User: The target is an anti-sigma factor antagonist from an Actinomycetes bacterium.

Target sequence: MEDFSLEIEDRGPSGALIVARGELSIMSAPGLAVEIGALVSRGVRRVVLDLGEVVFADSTGLGFLLNGLRRLSRVGGQLVLVVPPGHVHRVFEMTRLDGVFHLMDTRAQALGELGLAAVGAEG

Starting minibinder sequence: MRIKLSLTFDGFERAMRRALERLKRYGNEEFVDGLEYLYEKAKSNRSELSRYFFAFLFLYFSFLRENGIELDDFDRRVERFFRIA

Modelled complex:
């Protein structure tokens, strides 16, 4: 029985989509931060992290996520988060992190923002 | 150990630096690096200082609570002075 999971999809030579599910906390966030670092090491520079099926996030998890953003920022990369309206979005608001991270409501919006949409990006 | 808190940039920076130094004692390098990013943004974006500072302190105090780390005198003064609750 899995309570936290990540799926990583390539989105071209420098792009990636990460889909997270479950709880973002001290138990799970280190793995996410490591995966972002690994993507950066392989040349990925545009990352969408979909938190739409994350049901809980605590301060430790958010801090690890900030480190992931830091790693991308250091190489001129971009991170866009999918955080639909709801409890997790409110956590970002309460922490003021909604002004630190680039949040979008849907995966389609986030992928479009970074030029990673497979259907709409035929070029 | 005299603590000076103020609503100037130097006051905000001093609070963040002290908090970062304290966090290093608890061995969570990834979390500390995350908060250090907020510190760097606060220094480079003074017009957005309150956003980065508030996010920093919120995560700092939440981390202390989530890990059962007792607030010291500095923590309590910062919490009251900047109205973090």
């Amino acid at each position: 029985m899995e309570d936290f999971s990540l799926e990583i999809e390539d989105r071209g030579p420098s792009g990636a989509l990460i889909v997270a599910r479950g709880e973002l906390s001290i138990m799970s966030a280190p793995g996410l931060a490591v995966e972002i670092g690994a993507l950066v090491s392989r040349g990925v520079r545009r990352v969408v992290l979909d938190l739409g099926e994350v049901v809980f996030a605590d301060s430790t998890g958010l801090g690890f996520l900030l480190n992931g953003l830091r790693r991308l920022s250091r190489v001129g990369g971009q991170l866009v988060l999918v955080v639909p309206p709801g409890h997790v979005h409110r956590v970002f608001e309460m922490t003021r992190l909604d002004g630190v991270f680039h949040l979008m409501d849907t995966r389609a919006q986030a992928l479009g923002e970074l030029g990673l949409a497979a259907v709409g990006a035929e070029g | 150990m005299r603590i000076k808190l103020s609503l100037t940039f130097d006051g905000f920076e001093r609070a963040m630096r002290r908090a970062l130094e304290r966090l290093k004692r608890y061995g969570n390098e990834e979390f500390v690096d995350g908060l250090e990013y907020l510190y760097e943004k606060a220094k480079s974006n003074r017009s957005e200082l309150s956003r980065y500072f508030f996010a920093f302190l919120f995560l700092y105090f939440s981390f202390l609570r989530e890990n059962g780390i007792e607030l010291d005198d500095f923590d309590r003064r910062v919490e009251r002075f900047f109205r973090i609750a």

Reply: Every structure and outcome here is a computed prediction, with no binding measurements behind it.

User: In the binder's second helix, Asp33 rests against target Asn67 and Arg70, while Tyr37 packs on target Leu69 and Arg70 and hydrogen-bonds to Ser73. What happens with Asp33 to Gly and Tyr37 to Phe?

Reply: The pair is predicted to improve binding and becomes the current lead. Phe37 keeps the packing without the hydrogen bond, and Gly33 hardly reaches the target. Binder Glu36 and Glu40 gain salt bridges to target Arg70, which may explain the improvement, though neither edit can be credited alone.

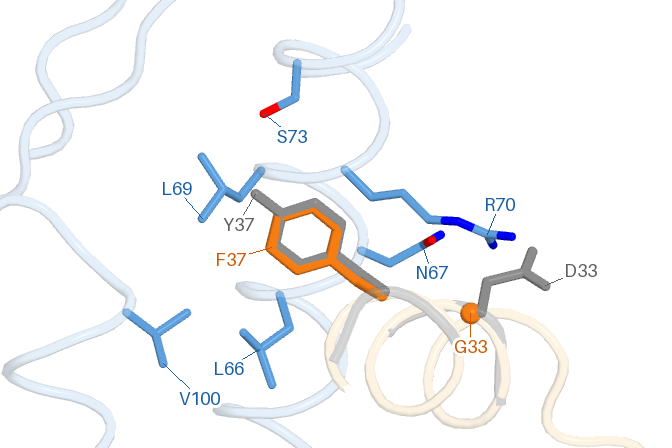
Asp33 to Gly and Tyr37 to Phe near target Asn67, Leu69, Arg70 and Ser73, with old side chains gray, new ones orange and target residues blue. Each close-up shows one of several predicted models, with close polar atoms joined by dashes; the discussion ignores those that don't recur across predictions.

User: What about Asn28 to Pro with Glu30 to Asp? Loop residue Asn28 and nearby Glu30 both touch target Phe64, and Glu30 also bonds to target Asn67 and Arg71.

Reply: Predicted binding is stronger, so this variant is now the current lead. Asp30 loses the Arg71 salt bridge but keeps its other partners, while Pro28 covers target Ile26 as well as Phe64. The extra nonpolar contact and a stiffer loop could both contribute.

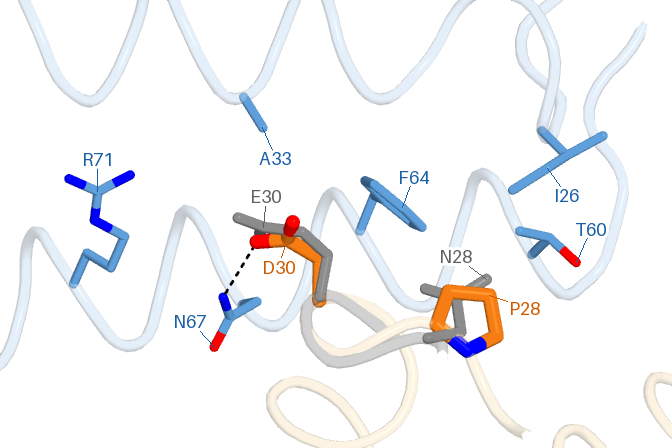
Asn28 to Pro and Glu30 to Asp near target Ile26, Phe64, Asn67 and Arg71.

User: Ala55, in the binder's third helix, only grazes target Thr95 and Leu97. How does Ala55 to Arg fare?

Reply: It is expected to hurt. The arginine reaches target Arg96, Leu97 and Val100 and hydrogen-bonds to the Arg96 backbone, but binder Leu38 loses Val100. A large side chain here probably displaces existing packing.

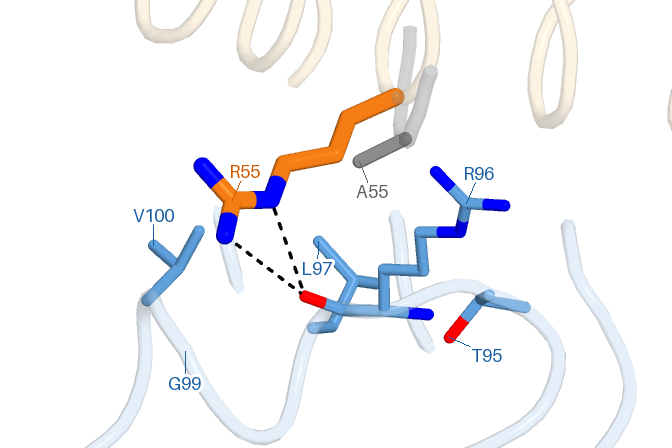
Ala55 to Arg near target Arg96, Leu97 and Val100.

User: And Arg51 to Glu, a turn earlier, where the arginine lies against target Gly99?

Reply: Predicted binding is essentially unchanged, and the current lead stays. Glu51 trades that contact for a salt bridge with target Arg96, apparently an even exchange.

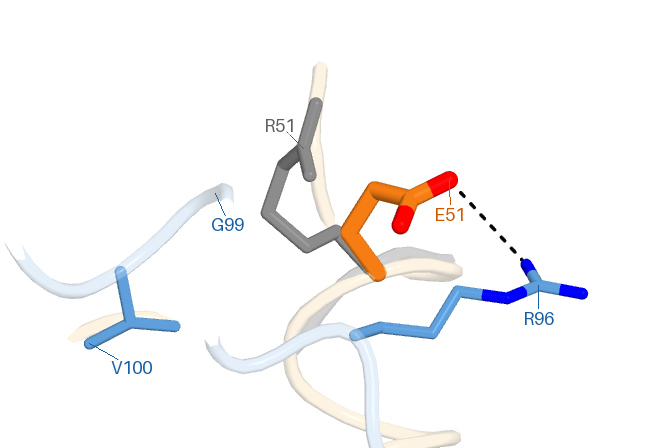
Arg51 to Glu near target Arg96 and Gly99.

User: Binder Phe37 sits on target Leu69 and Arg70. What does Phe37 to Asp do?

Reply: The variant is predicted to bind far more weakly, and its position on the target is uncertain. Aspartate might seem a natural partner for Arg70, but it likely cannot replace a ring covering leucine and the arginine's hydrocarbon stem.

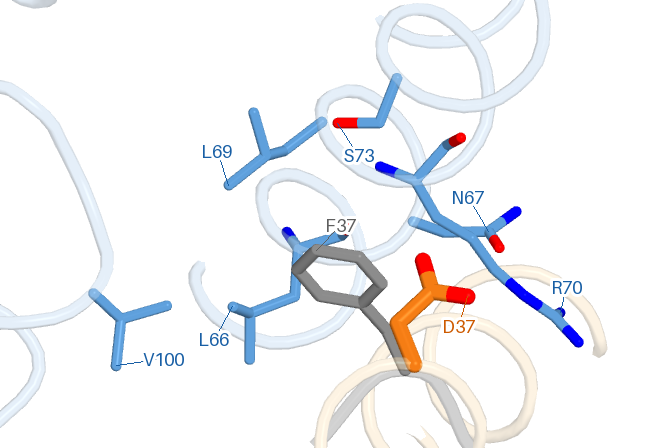
Phe37 to Asp, overlaid on the earlier design's pose, near target Leu69 and Arg70.

User: Suppose Gly33 to Gln comes with Leu38 to Trp. The glycine's backbone hydrogen-bonds to target Arg70, and the leucine contacts target Leu66 and Val100.

Reply: Together they are expected to hurt badly, with no dependable binding arrangement. Tryptophan may be too bulky for the leucine's space, although the glutamine could share the blame.

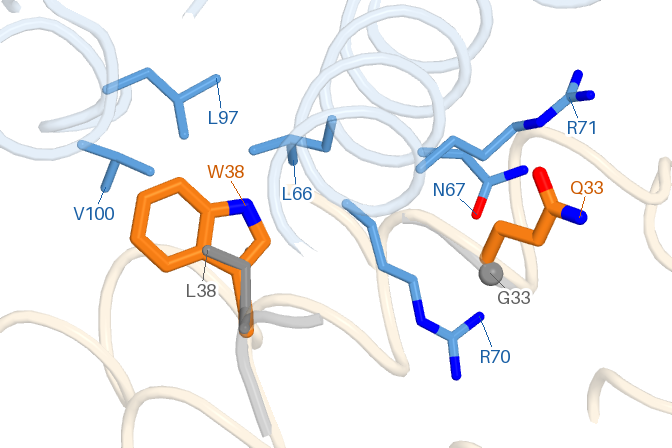
Gly33 to Gln and Leu38 to Trp, overlaid on the earlier design's pose, near target Leu66, Arg70 and Val100.

User: How about Pro28 to Ala and Glu66 to Asp? The proline covers target Ile26 and Phe64. The glutamate, in the third helix, hydrogen-bonds to target Ser59 beside the similarly charged Asp58.

Reply: These edits are predicted to impair binding. Ala28 makes no lasting contact, and Asp66 switches its hydrogen bond to target Thr60 while staying near Asp58. Presumably useful contacts are lost without relieving the repulsion.

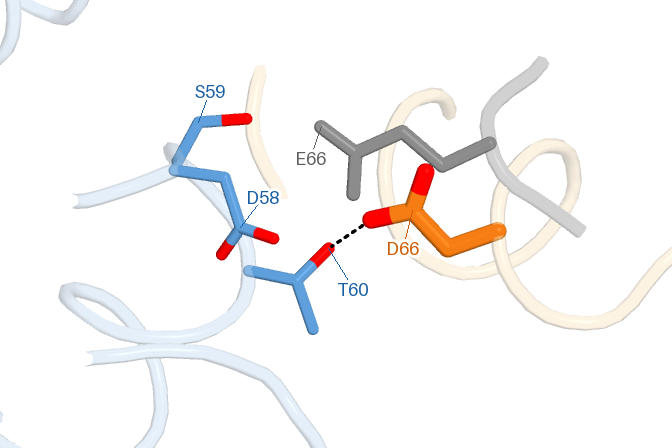
Glu66 to Asp near target Asp58, Ser59 and Thr60.

User: What if Ala55 to Tyr is paired with Glu66 to His? Ala55 just brushes target Thr95 and Leu97, and Glu66 holds target Ser59.

Reply: Predicted binding is much weaker, and the binder cannot be placed reliably. Histidine removes the negative charge near target Asp58, but may give up the Ser59 bonds, and tyrosine may crowd position 55.

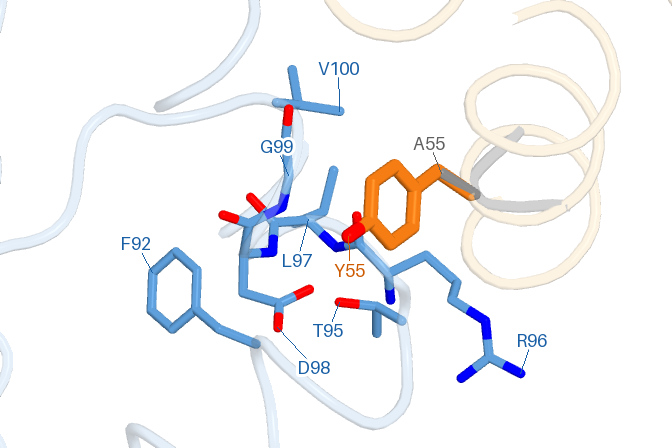
Ala55 to Tyr, overlaid on the earlier design's pose, near target Thr95, Arg96 and Leu97.

User: Binder Asp30 touches target Phe64 and Asn67, and Phe37 covers target Leu69 and Arg70. What comes of Asp30 to Gln with Phe37 to Met?

Reply: A large loss of binding is predicted, with no trustworthy pose to read contacts from. Flexible methionine may substitute poorly for a flat ring, but the glutamine's effect cannot be separated.

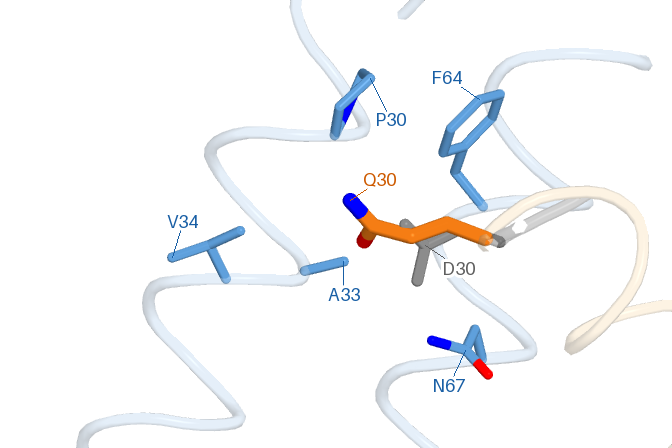
Asp30 to Gln near target Phe64 and Asn67.

User: And Phe31 to Thr with Phe37 to Trp? Phe31, in the second helix, spans target Ser59, Thr60, Gly63 and Phe64, while Phe37 lies on target Leu69 and Arg70.

Reply: This combination is predicted to impair binding severely, leaving the docking in doubt. Threonine probably covers too little of the patch around Gly63, and tryptophan may fit awkwardly at 37.

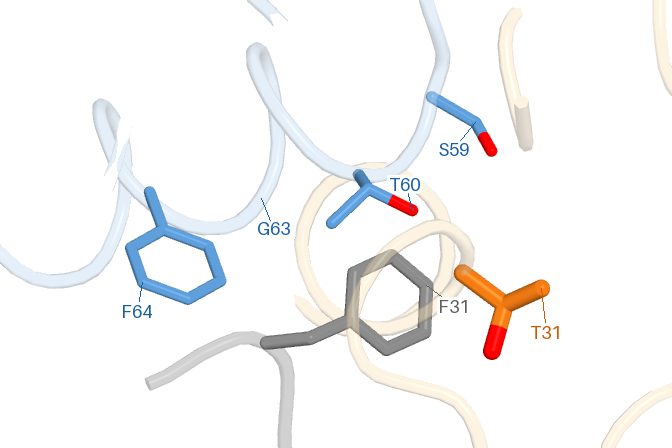
Phe31 to Thr, overlaid on the earlier design's pose, near target Ser59, Thr60, Gly63 and Phe64.

User: What about Gly33 to Leu alone, where the glycine's backbone bonds to target Arg70?

Reply: It is expected to help and joins the current lead. Leu33 packs on target Asn67, while the backbone bond and the salt bridges from binder Glu36 and Glu40 to Arg70 disappear. The new packing, plus leucine's greater preference for helices, plausibly outweighs them.

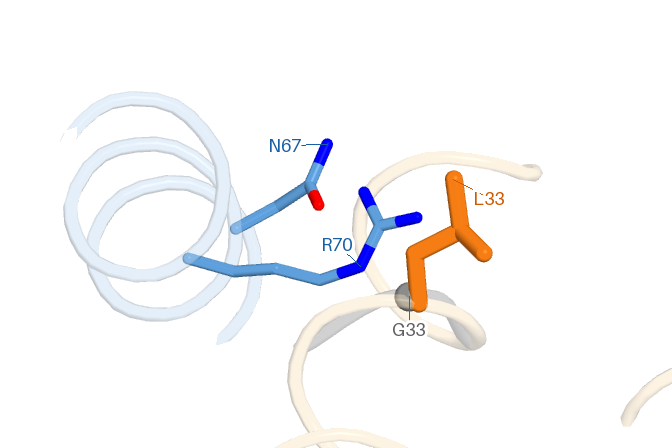
Gly33 to Leu near target Asn67 and Arg70.

User: Binder Arg51 meets target Gly99, and Phe54 meets target Thr95 and Arg96. How do Arg51 to Tyr and Phe54 to Tyr fare?

Reply: The variant is predicted to bind more weakly. Tyr51 hydrogen-bonds to target Asp98 and the backbones of Arg96 and Gly99, while Tyr54 keeps only Arg96. Losing Thr95 may matter, but the contacts do not clearly explain the result.

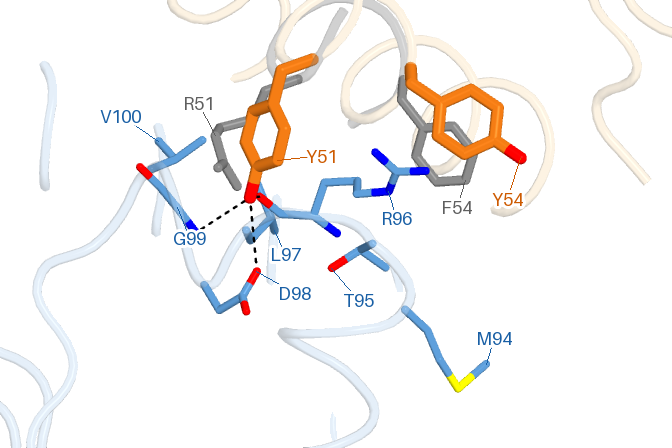
Arg51 to Tyr and Phe54 to Tyr near target Thr95, Arg96, Asp98 and Gly99.

User: What follows from Ala55 to Ile with Phe82 to Leu? Ala55 now rests on target Leu97, and Phe82, in the fourth helix, has no stable target contact.

Reply: Predicted binding falls sharply. Ile55 adds target Arg96, but binder Leu38 loses target Val100 and Phe54 loses target Thr95, again suggesting crowding. Leu82 stays off the interface, so any effect may come through the binder's fold.

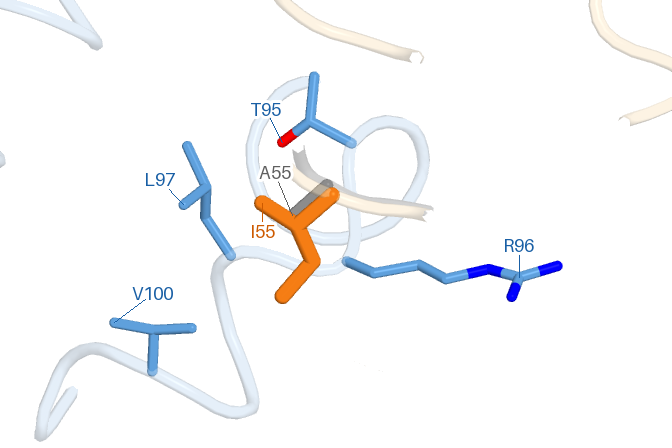
Ala55 to Ile near target Thr95, Arg96, Leu97 and Val100.

User: And Ala55 to Ile with Ser62 to Asp, both in the third helix? The alanine touches target Leu97, and the serine skims target Ser59.

Reply: That is expected to hurt. Asp62 gains a hydrogen bond to Ser59 and Ile55 reaches target Arg96, but binder Leu38 and Leu59 lose target Val100 and Leu97, respectively. The new contacts seem not to repay that nonpolar packing.

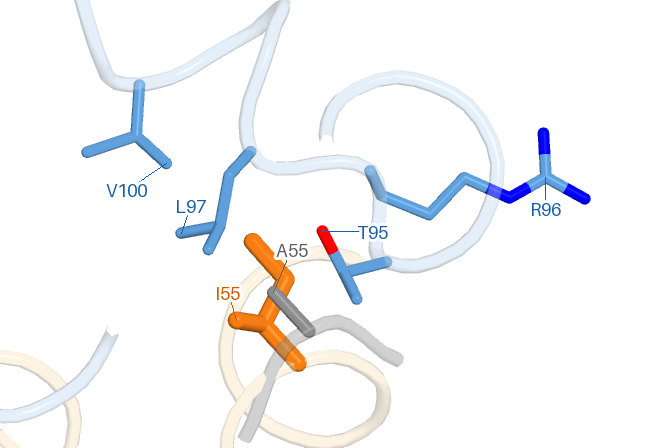
Ala55 to Ile beside target Arg96, Leu97 and Val100.

User: Binder Leu33 contacts target Asn67, and Phe58, in the third helix, contacts target Met94 and Thr95. What about Leu33 to Gly with Phe58 to Val?

Reply: Far weaker binding is predicted. The backbone bond and salt bridges to target Arg70 return, but Val58 reaches only Thr95. The reversal undoes a predicted gain, and losing the ring probably adds to the cost.

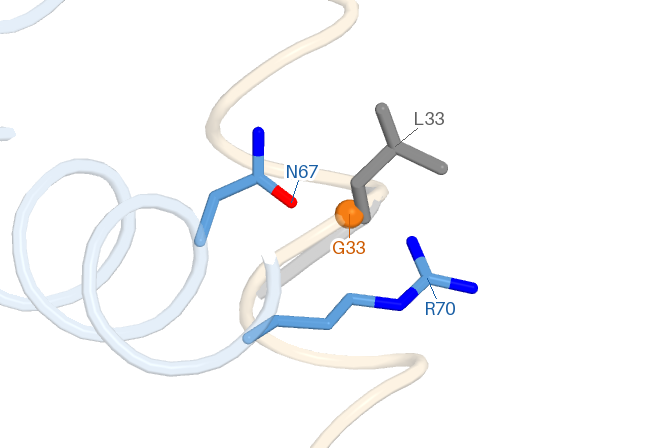
Leu33 to Gly near target Asn67 and Arg70.

User: How do Phe31 to Met and Phe54 to Ala turn out? The first ring covers target Ser59, Thr60, Gly63 and Phe64, and the second covers target Thr95 and Arg96.

Reply: They are predicted to impair binding. Met31 keeps only Ser59 and Thr60, and Ala54 scarcely reaches Arg96. Reduced coverage at either site could be responsible.

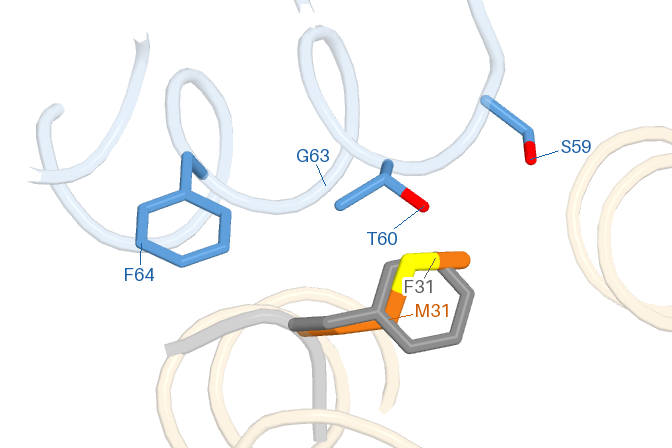
Phe31 to Met near target Ser59, Thr60, Gly63 and Phe64.

User: What does Phe74 to Glu do? This fourth-helix residue makes no persistent contact with the target.

Reply: It is expected to make little difference, and the current lead stands. Glu74 also stays clear of the target, which likely explains the tolerance.

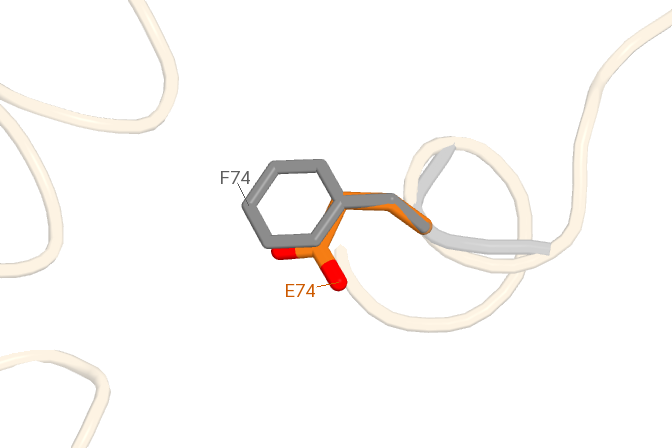
Phe74 to Glu, with no target residue near enough to draw.

User: And Ala55 to Ile with Phe58 to Val, where the alanine meets target Leu97 and the ring meets target Met94 and Thr95?

Reply: Predicted binding is weaker. Ile55 adds target Arg96, but Val58 loses Met94, and binder Leu38 again loses target Val100. Crowding at one position and lost coverage at the other may both contribute.

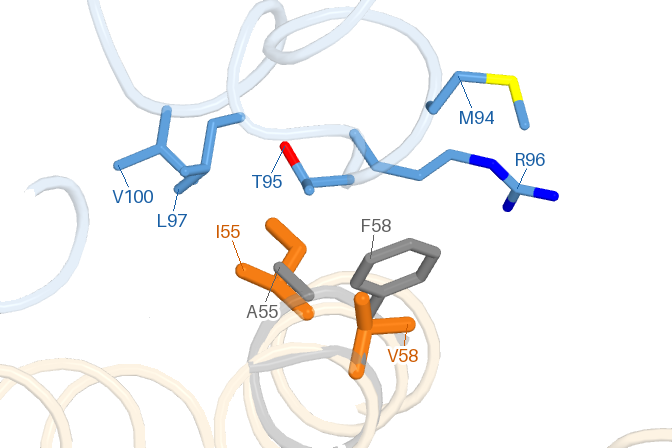
Ala55 to Ile and Phe58 to Val near target Met94, Thr95, Arg96 and Leu97.

User: Which design ranks best overall?

Reply: The one carrying Asn28 to Pro, Glu30 to Asp, Asp33 to Leu and Tyr37 to Phe. It is predicted to bind much more tightly than the start, with a confidently modelled interface.

Final sequence: MRIKLSLTFDGFERAMRRALERLKRYGPEDFVLGLEFLYEKAKSNRSELSRYFFAFLFLYFSFLRENGIELDDFDRRVERFFRIA

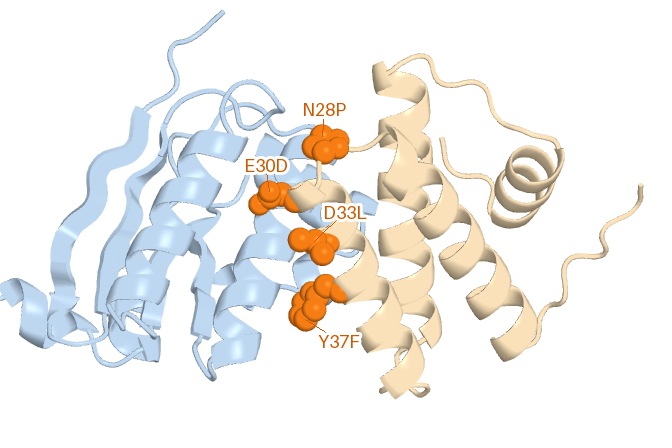
The final complex, with the target pale blue, the binder pale orange and side chains that differ from the start as orange spheres.

User: What does this target want from a binder?

Reply: The predictions favor close, largely nonpolar packing from two helices and a loop. That means Phe31 over target Gly63 and Phe64, Leu33 on Asn67, Phe37 on Leu69 and Arg70, and Pro28 on Ile26 and Phe64. Binder Leu38, Phe54, Phe58 and Leu59 cover target Leu66 and Val100, Arg96, Met94 and Leu97, respectively. Binder Asp30 and Glu66 supply hydrogen bonds to target Asn67 and Ser59. Many of these preferences rest on paired edits, so they are tentative.

Position 55 appears to need a small side chain, whereas 51 and 74 tolerate glutamate. The predictions disfavor enlarging Ala55, putting aspartate at 37, shrinking the interface rings, and gaining polar contacts at the expense of existing packing.